# Side-chain replacements in a minibinder against a Nocardiaceae VOC family protein

The target was a VOC family protein from Nocardiaceae.

Target sequence: MSLTALRVTELSRSVEFYIAGAGFERDREFSTDSFDAVILRAGNAGIELIRMRDGQGVVEHGTMLEKLVLNSADAAGLVERMIAHGGTELLAPSVIEKYQMVVGKVRDPDGYVIEVAGPVTVSGT

Starting binder: SKNEYQLFVFDKDADIEDVVDFLAYFLPFRNGRTIESAEELEEKRRKVREKYSDEDFAELLKIL

Structure prediction before any mutation:
């Protein structure tokens, strides 16, 4: 299982967003002279949150990463929880009928775009 | 509800092949299934291409 590494300015708020908001689980933590890191998992999905000790007050997003897409059985509920835990809504959950897919987008606390996709018949009403 | 995730990373050069890969995973996921091998992934990619056109993929890329 490969991990996606994300630079963050504050571990605690990102951990809240990804654990309480997005439902990831803490896998491990470690530190070096240069950074603190938290590895989170949700099934086969893994992310590594990295805070540089002498990092900037905001994350500089490069030109490579456009977004992360998560498939979730309860896409609308996941979007709502992410917003409740520090996310900012970019796209309210809506249905793409051709694919029977619910799609929503949330910006995480450092500005990374998290898109959520799931089945239309999600329980959560 | 259970948060069973498949994580996809889209960069700025993403194209319709990335959409085909996404749909190859999403359509089985919609039915509660996970792809377990490279052979299964290739089968799902073929089925996606049989069901949808390049125009469909380009349209979805704009929406995602």
């Amino acid at each position: 299982m490969s991990l996606t590494a994300l630079r963050v300015t504050e571990l605690s708020r990102s951990v809240e967003f990804y654990i309480a908001g997005a439902g990831f689980e803490r896998d491990r933590e470690f530190s070096t002279d240069s950074f603190d890191a938290v590895i989170l998992r949700a099934g086969n999905a893994g992310i590594e949150l990295i805070r540089m000790r002498d990092g900037q007050g905001v994350v500089e997003h490069g030109t490579m990463l456009e977004k992360l897409v998560l498939n979730s059985a309860d896409a609308a509920g996941l979007v709502e929880r992410m917003i409740a835990h520090g996310g900012t809504e970019l796209l309210a959950p809506s249905v793409i009928e051709k694919y029977q897919m619910v799609v929503g987008k949330v910006r995480d606390p450092d500005g990374y775009v998290i898109e959520v996709a799931g089945p239309v018949t999600v329980s959560g009403t | 509800s259970k948060n069973e995730y498949q994580l996809f990373v889209f960069d700025k050069d993403a194209d319709i092949e990335d959409v085909v890969d996404f749909l190859a995973y999403f359509l089985p996921f919609r039915n509660g299934r996970t792809i377990e091998s490279a052979e299964e992934l290739e089968e799902k990619r073929r089925k996606v291409r049989e069901k949808y056109s390049d125009e469909d993929f380009a349209e979805l890329l704009k929406i995602l």

All structures and outcomes here were computed with a structural model, so they are plausible but untested.

## 1. N3G and D56F

Binder loop residue N3 only grazed target A22, G23 and A42, while D56, in helix 3, formed a salt bridge with target K98 and a backbone hydrogen bond to Y99. With both replaced, predicted binding was reduced. F56 rested against Y99 but made neither polar contact. That loss was a likely cause, although the glycine may have contributed.

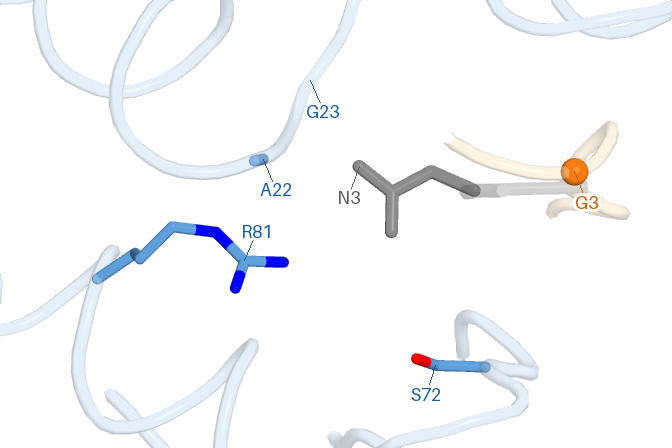
N3G near target A22, G23, S72 and R81, with the old side chain in gray, the new residue in orange and target residues in blue. Each close-up shows one of several predicted models, with close polar atoms joined by dashes; the discussion ignores those that don't recur across predictions.

## 2. Q6Y and L23M

In the binder's strand, Q6 hydrogen-bonded to target N71 through both backbone and side chain; in helix 1, L23 touched target Y99. Predicted binding was essentially unchanged, and neither replacement was kept. Y6 retained only the backbone bond, and M23 hardly reached the target. New contacts elsewhere, including a hydrogen bond from binder E59 to target Y99, may have compensated.

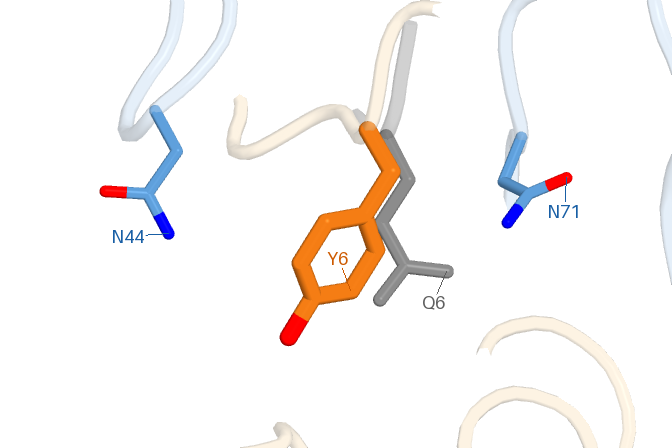
Q6Y beside target N44 and N71.

## 3. D56S

Binder D56, the partner of target K98 and Y99, was replaced alone this time. The variant was far less likely to bind, by the model, which could not place it reliably on the target. Serine is short and uncharged, so losing the salt bridge probably mattered. The phenylalanine in variant 1 may have softened the same loss by leaning on Y99.

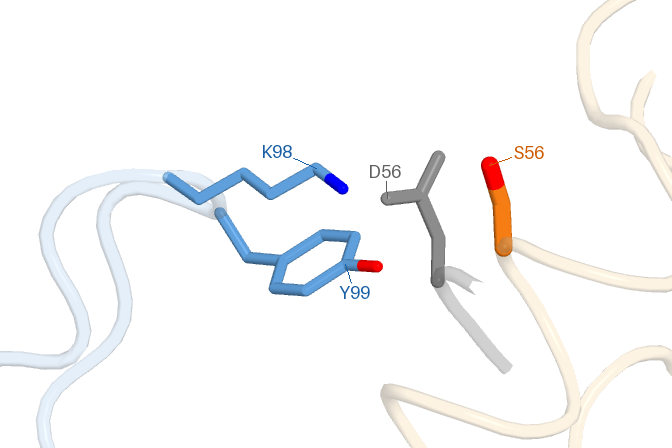
D56S with target K98 and Y99.

## 4. F22Y

F22, in binder helix 1, lay against target V69, M101 and A117. The tyrosine variant was predicted to bind more tightly and became the current lead. Its ring still touched V69 but traded the other contacts for packing and a hydrogen bond with target N71. The added hydroxyl seemed to suit a spot where a hydrophobic patch bordered a polar amide.

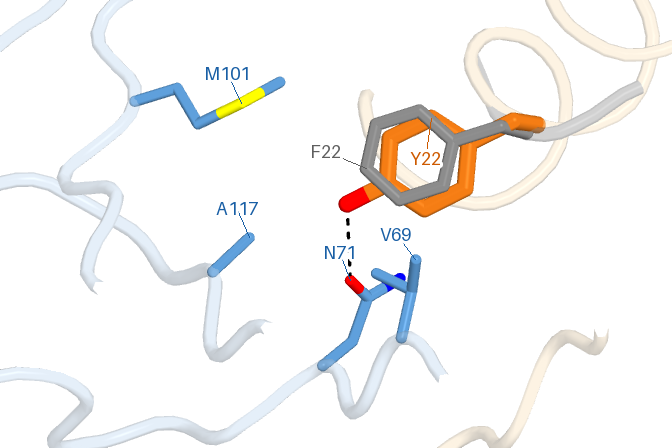
F22Y among target V69, N71, M101 and A117.

## 5. E59W

E59, in binder helix 3, formed another salt bridge with target K98. Replacing it with tryptophan put the variant far behind the current lead in the prediction. W59 settled against target I96 and Y99, but this hydrophobic contact apparently could not substitute for the charge pair.

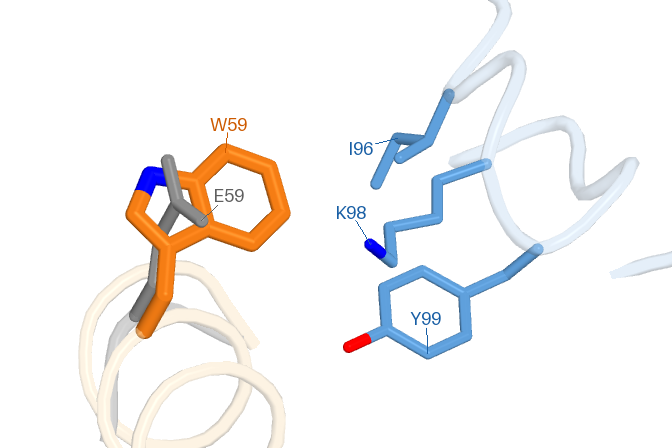
E59W near target I96, K98 and Y99.

## 6. I63H

Near the end of binder helix 3, I63 touched target I96 and made a backbone hydrogen bond to K105. Histidine left predicted binding about level and was not kept. H63 preserved both interactions, suggesting that this position tolerated some variety in its side chain.

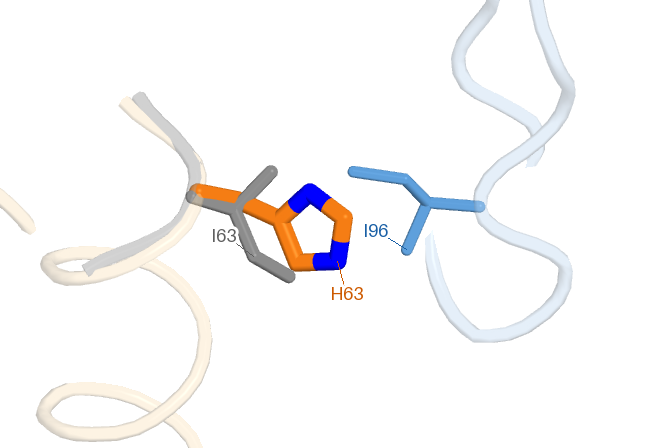
I63H next to target I96.

## 7. R30S

R30, in binder helix 1, hydrogen-bonded to the backbone of target Y99 and lay along Q100 and P119. The serine variant was predicted to bind more weakly. Only the P119 contact survived, presumably because serine was too short to reach the others. Farther away, binder K12 lost a salt bridge with target E66.

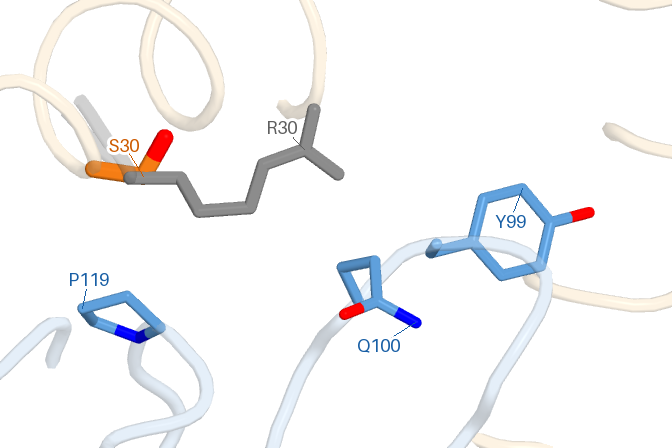
R30S with target Y99, Q100 and P119.

## 8. D11N

Binder strand residue D11, which touched target M64, was exchanged for its neutral amide counterpart. The prediction showed no real difference, so D11 stayed. N11 made the same contact, which suggested that the charge mattered little here.

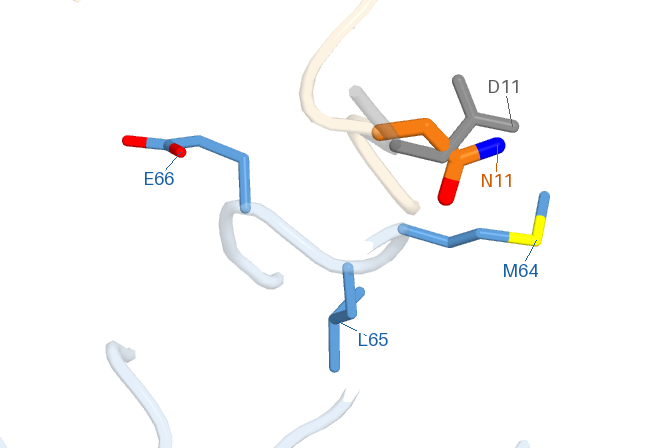
D11N beside target M64, L65 and E66.

## 9. D13E and R30W

Binder loop residue D13 had no lasting contact with the target, whereas R30 engaged target Y99, Q100 and P119. Together, these replacements were predicted to diminish binding sharply. E13 still made no stable contact. W30 spread over target N71, S72, A73, A117, G118 and P119 but gave up Y99 and Q100. That made the tryptophan the likelier cause, though it was not tested alone.

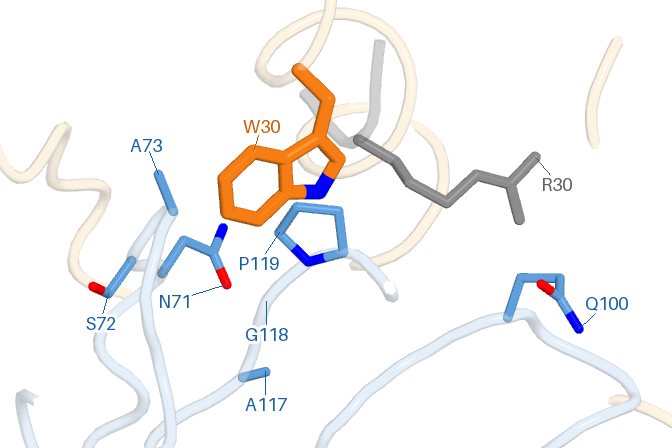
R30W among target N71, S72, A73, Q100, A117, G118 and P119.

## 10. L7W

In the current lead, binder strand residue L7 rested on target L70. With tryptophan there, the variant came out behind in the prediction. W7 hydrogen-bonded to target T4 and touched F24, A45, I47, L68 and L70, while binder Y5 lost contact with target F24 and L78. The large ring may have made its own contacts at its neighbor's expense.

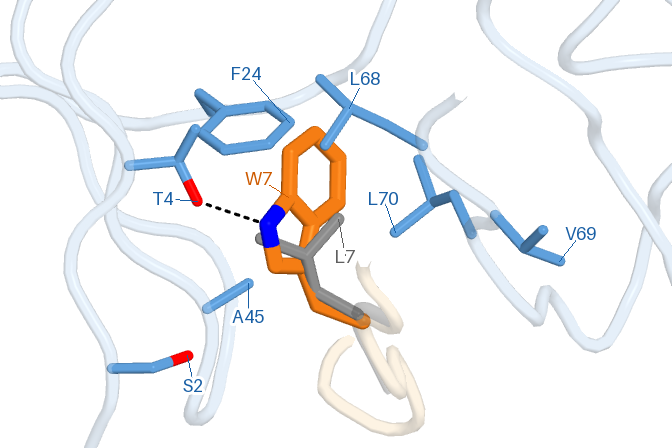
L7W near target T4, F24, A45, L68 and L70.

## 11. R30L

Leucine took the place of binder R30, which had reached target Y99, Q100 and P119. Predicted binding fell. Like serine, L30 touched only P119. Hydrophobic bulk apparently did not make up for arginine's length and polar tip.

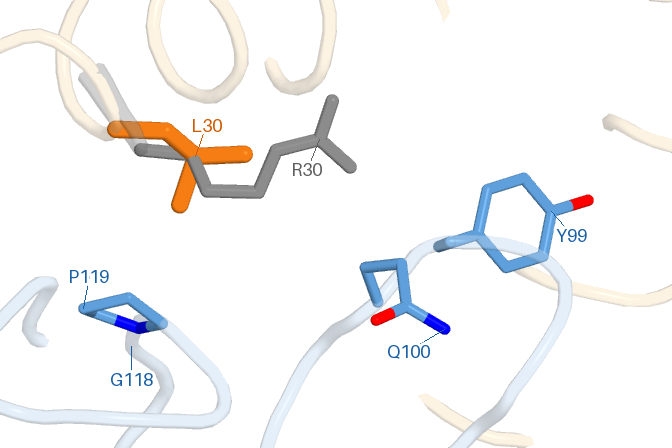
R30L with target Y99, Q100, G118 and P119.

## 12. Y5L and I63L

Binder loop residue Y5 hydrogen-bonded to the backbone of target A22 and touched F24, A42, L70, S72 and L78. Binder I63 contacted target I96 and, through its backbone, K105. The pair improved predicted binding, and both joined F22Y in the current lead.

L5 kept target F24, A42 and L70, and L63 kept I96, but both hydrogen bonds disappeared. Binder F10 regained packing against target K67, as it had in several variants that were not kept. The contacts did not explain the gain, and neither replacement could be credited alone.

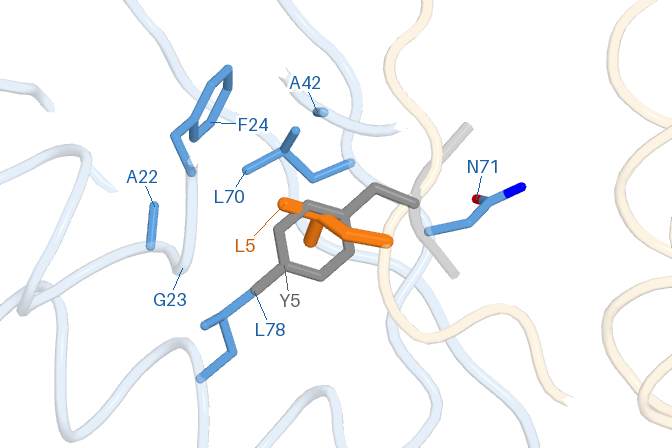
Y5L among target A22, F24, A42, L70 and L78.

## 13. E4D

E4, in the binder's N-terminal loop, only brushed target N71 and S72. The aspartate variant was about as likely to bind as the current lead, by the model, and was not carried forward. D4 just skimmed N71, so shortening this peripheral acid probably had little to disturb.

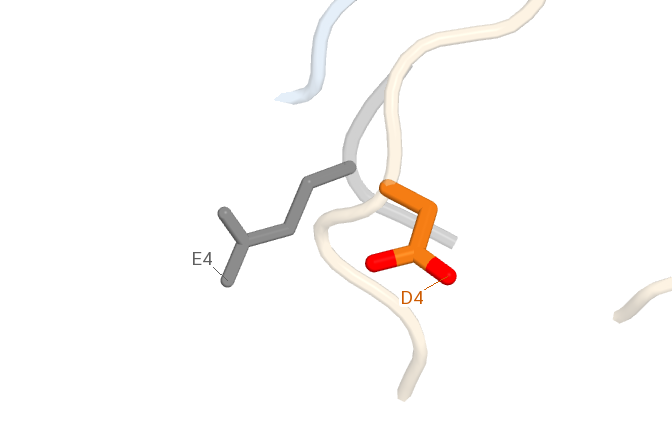
E4D, with no target residue close enough to be drawn.

## 14. Q6E and Y52D

Binder Q6 hydrogen-bonded to target N71, and binder loop residue Y52 lay against target K98 and Y99. Making both acidic greatly reduced predicted binding, and the model found no dependable arrangement for the complex. Glutamate lacks glutamine's side-chain hydrogen-bond donor, and aspartate lacks tyrosine's broad ring. Either loss, or the added negative charge, could have been responsible.

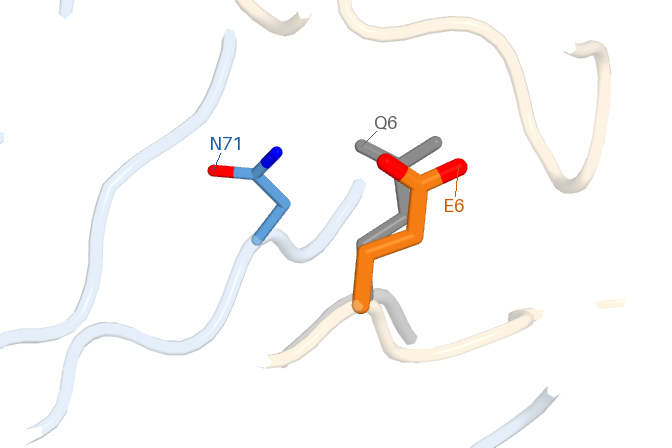
Q6E beside target N71.

## 15. L64M

The binder's C-terminal L64 touched target E115 and made backbone hydrogen bonds to K67 and K105. Methionine was predicted to boost binding and entered the current lead. It kept the same contacts, while binder F26 regained target A117. The flexible, unbranched side chain may have fitted more easily, but the contacts offered no clear explanation.

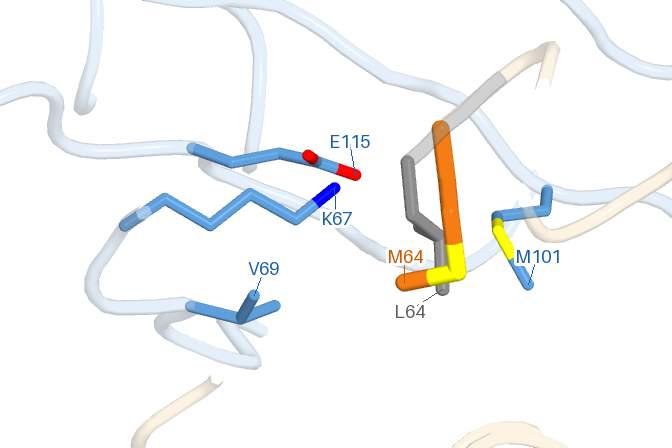
L64M near target K67, V69, M101 and E115.

## 16. L7E and M64D

Binder L7 now sat among target F24, A45, G46, L68 and L70, and binder M64 contacted target K67, K105 and E115. With acids at both positions, the variant came out far behind in the prediction, with no trustworthy binding geometry. Burying a charge in the hydrophobic site around L7 was a plausible cause, though the effect of M64D could not be separated.

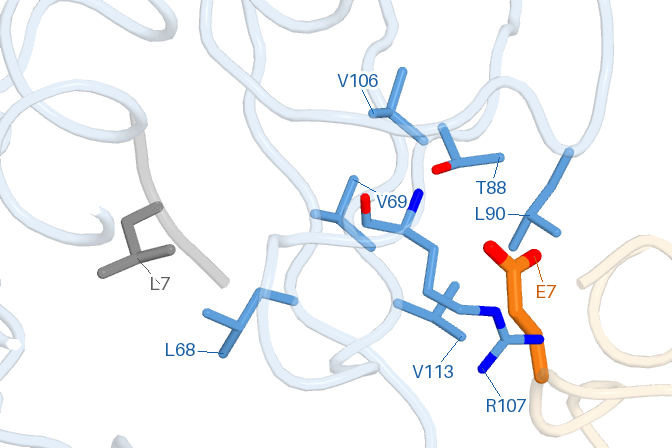
L7E, with the variant laid onto the earlier design's pose, near target L68, V69, T88, L90, V106, R107 and V113.

## 17. R30K

Lysine preserved the positive charge of binder R30, which bonded to the backbone of target Y99 and touched Q100 and P119. The variant was predicted to bind more weakly, so arginine stayed. K30 kept the hydrogen bond and P119 but lost Q100, as had every other replacement here. Arginine's longer reach and flat guanidinium group therefore seemed to matter beyond charge alone.

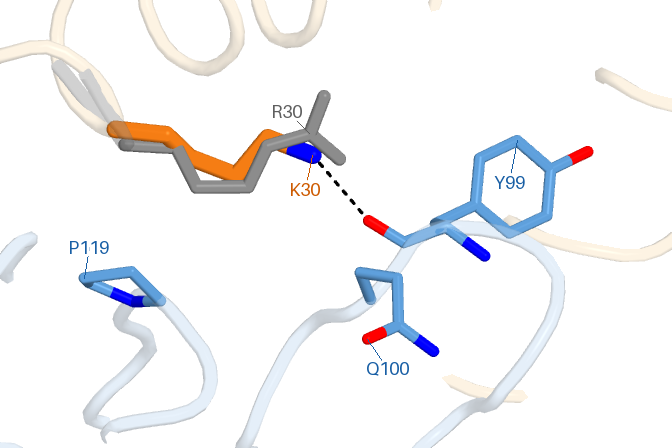
R30K with target Y99, Q100 and P119.

## The final design and what the predictions favored

The best design was variant 15, carrying Y5L, F22Y, I63L and L64M. It came out far ahead of the starting binder in the prediction, with a confidently modelled interface.

Final binder: SKNELQLFVFDKDADIEDVVDYLAYFLPFRNGRTIESAEELEEKRRKVREKYSDEDFAELLKLM

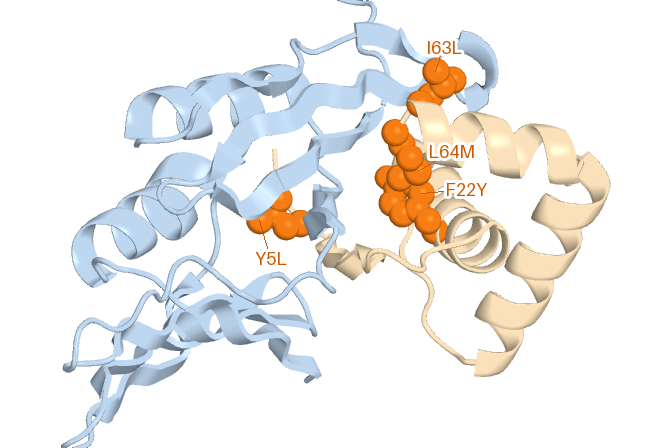
The final complex, with the target in pale blue, the binder in pale orange and side chains that differ from the start as orange spheres.

The predictions favored a binder whose strand paired with the target's, using the backbones of Q6, F8 and F10 against target N71, V69, K67 and E66. Beside that pairing, medium-sized hydrophobic side chains, leucines at binder positions 5 and 7, suited the patch around target F24. At position 22, tyrosine was preferred to phenylalanine, probably because it could both cover target V69 and hydrogen-bond to N71.

Around target K98, Y99 and Q100, the model favored acids at binder positions 56 and 59 and arginine at 30, with L23, Y52 and L60 surrounding the Y99 ring. Methionine was preferred to leucine at the binder's C-terminus, while positions 4, 11 and 63 tolerated the replacements tried.

The predictions argued against removing either acid facing target K98, replacing binder R30 even with lysine, or putting tryptophan at position 7. The acidic pairs at binder positions 6 and 52, and at 7 and 64, were also strongly disfavored. Extra contacts from a larger side chain were no guarantee of better predicted binding.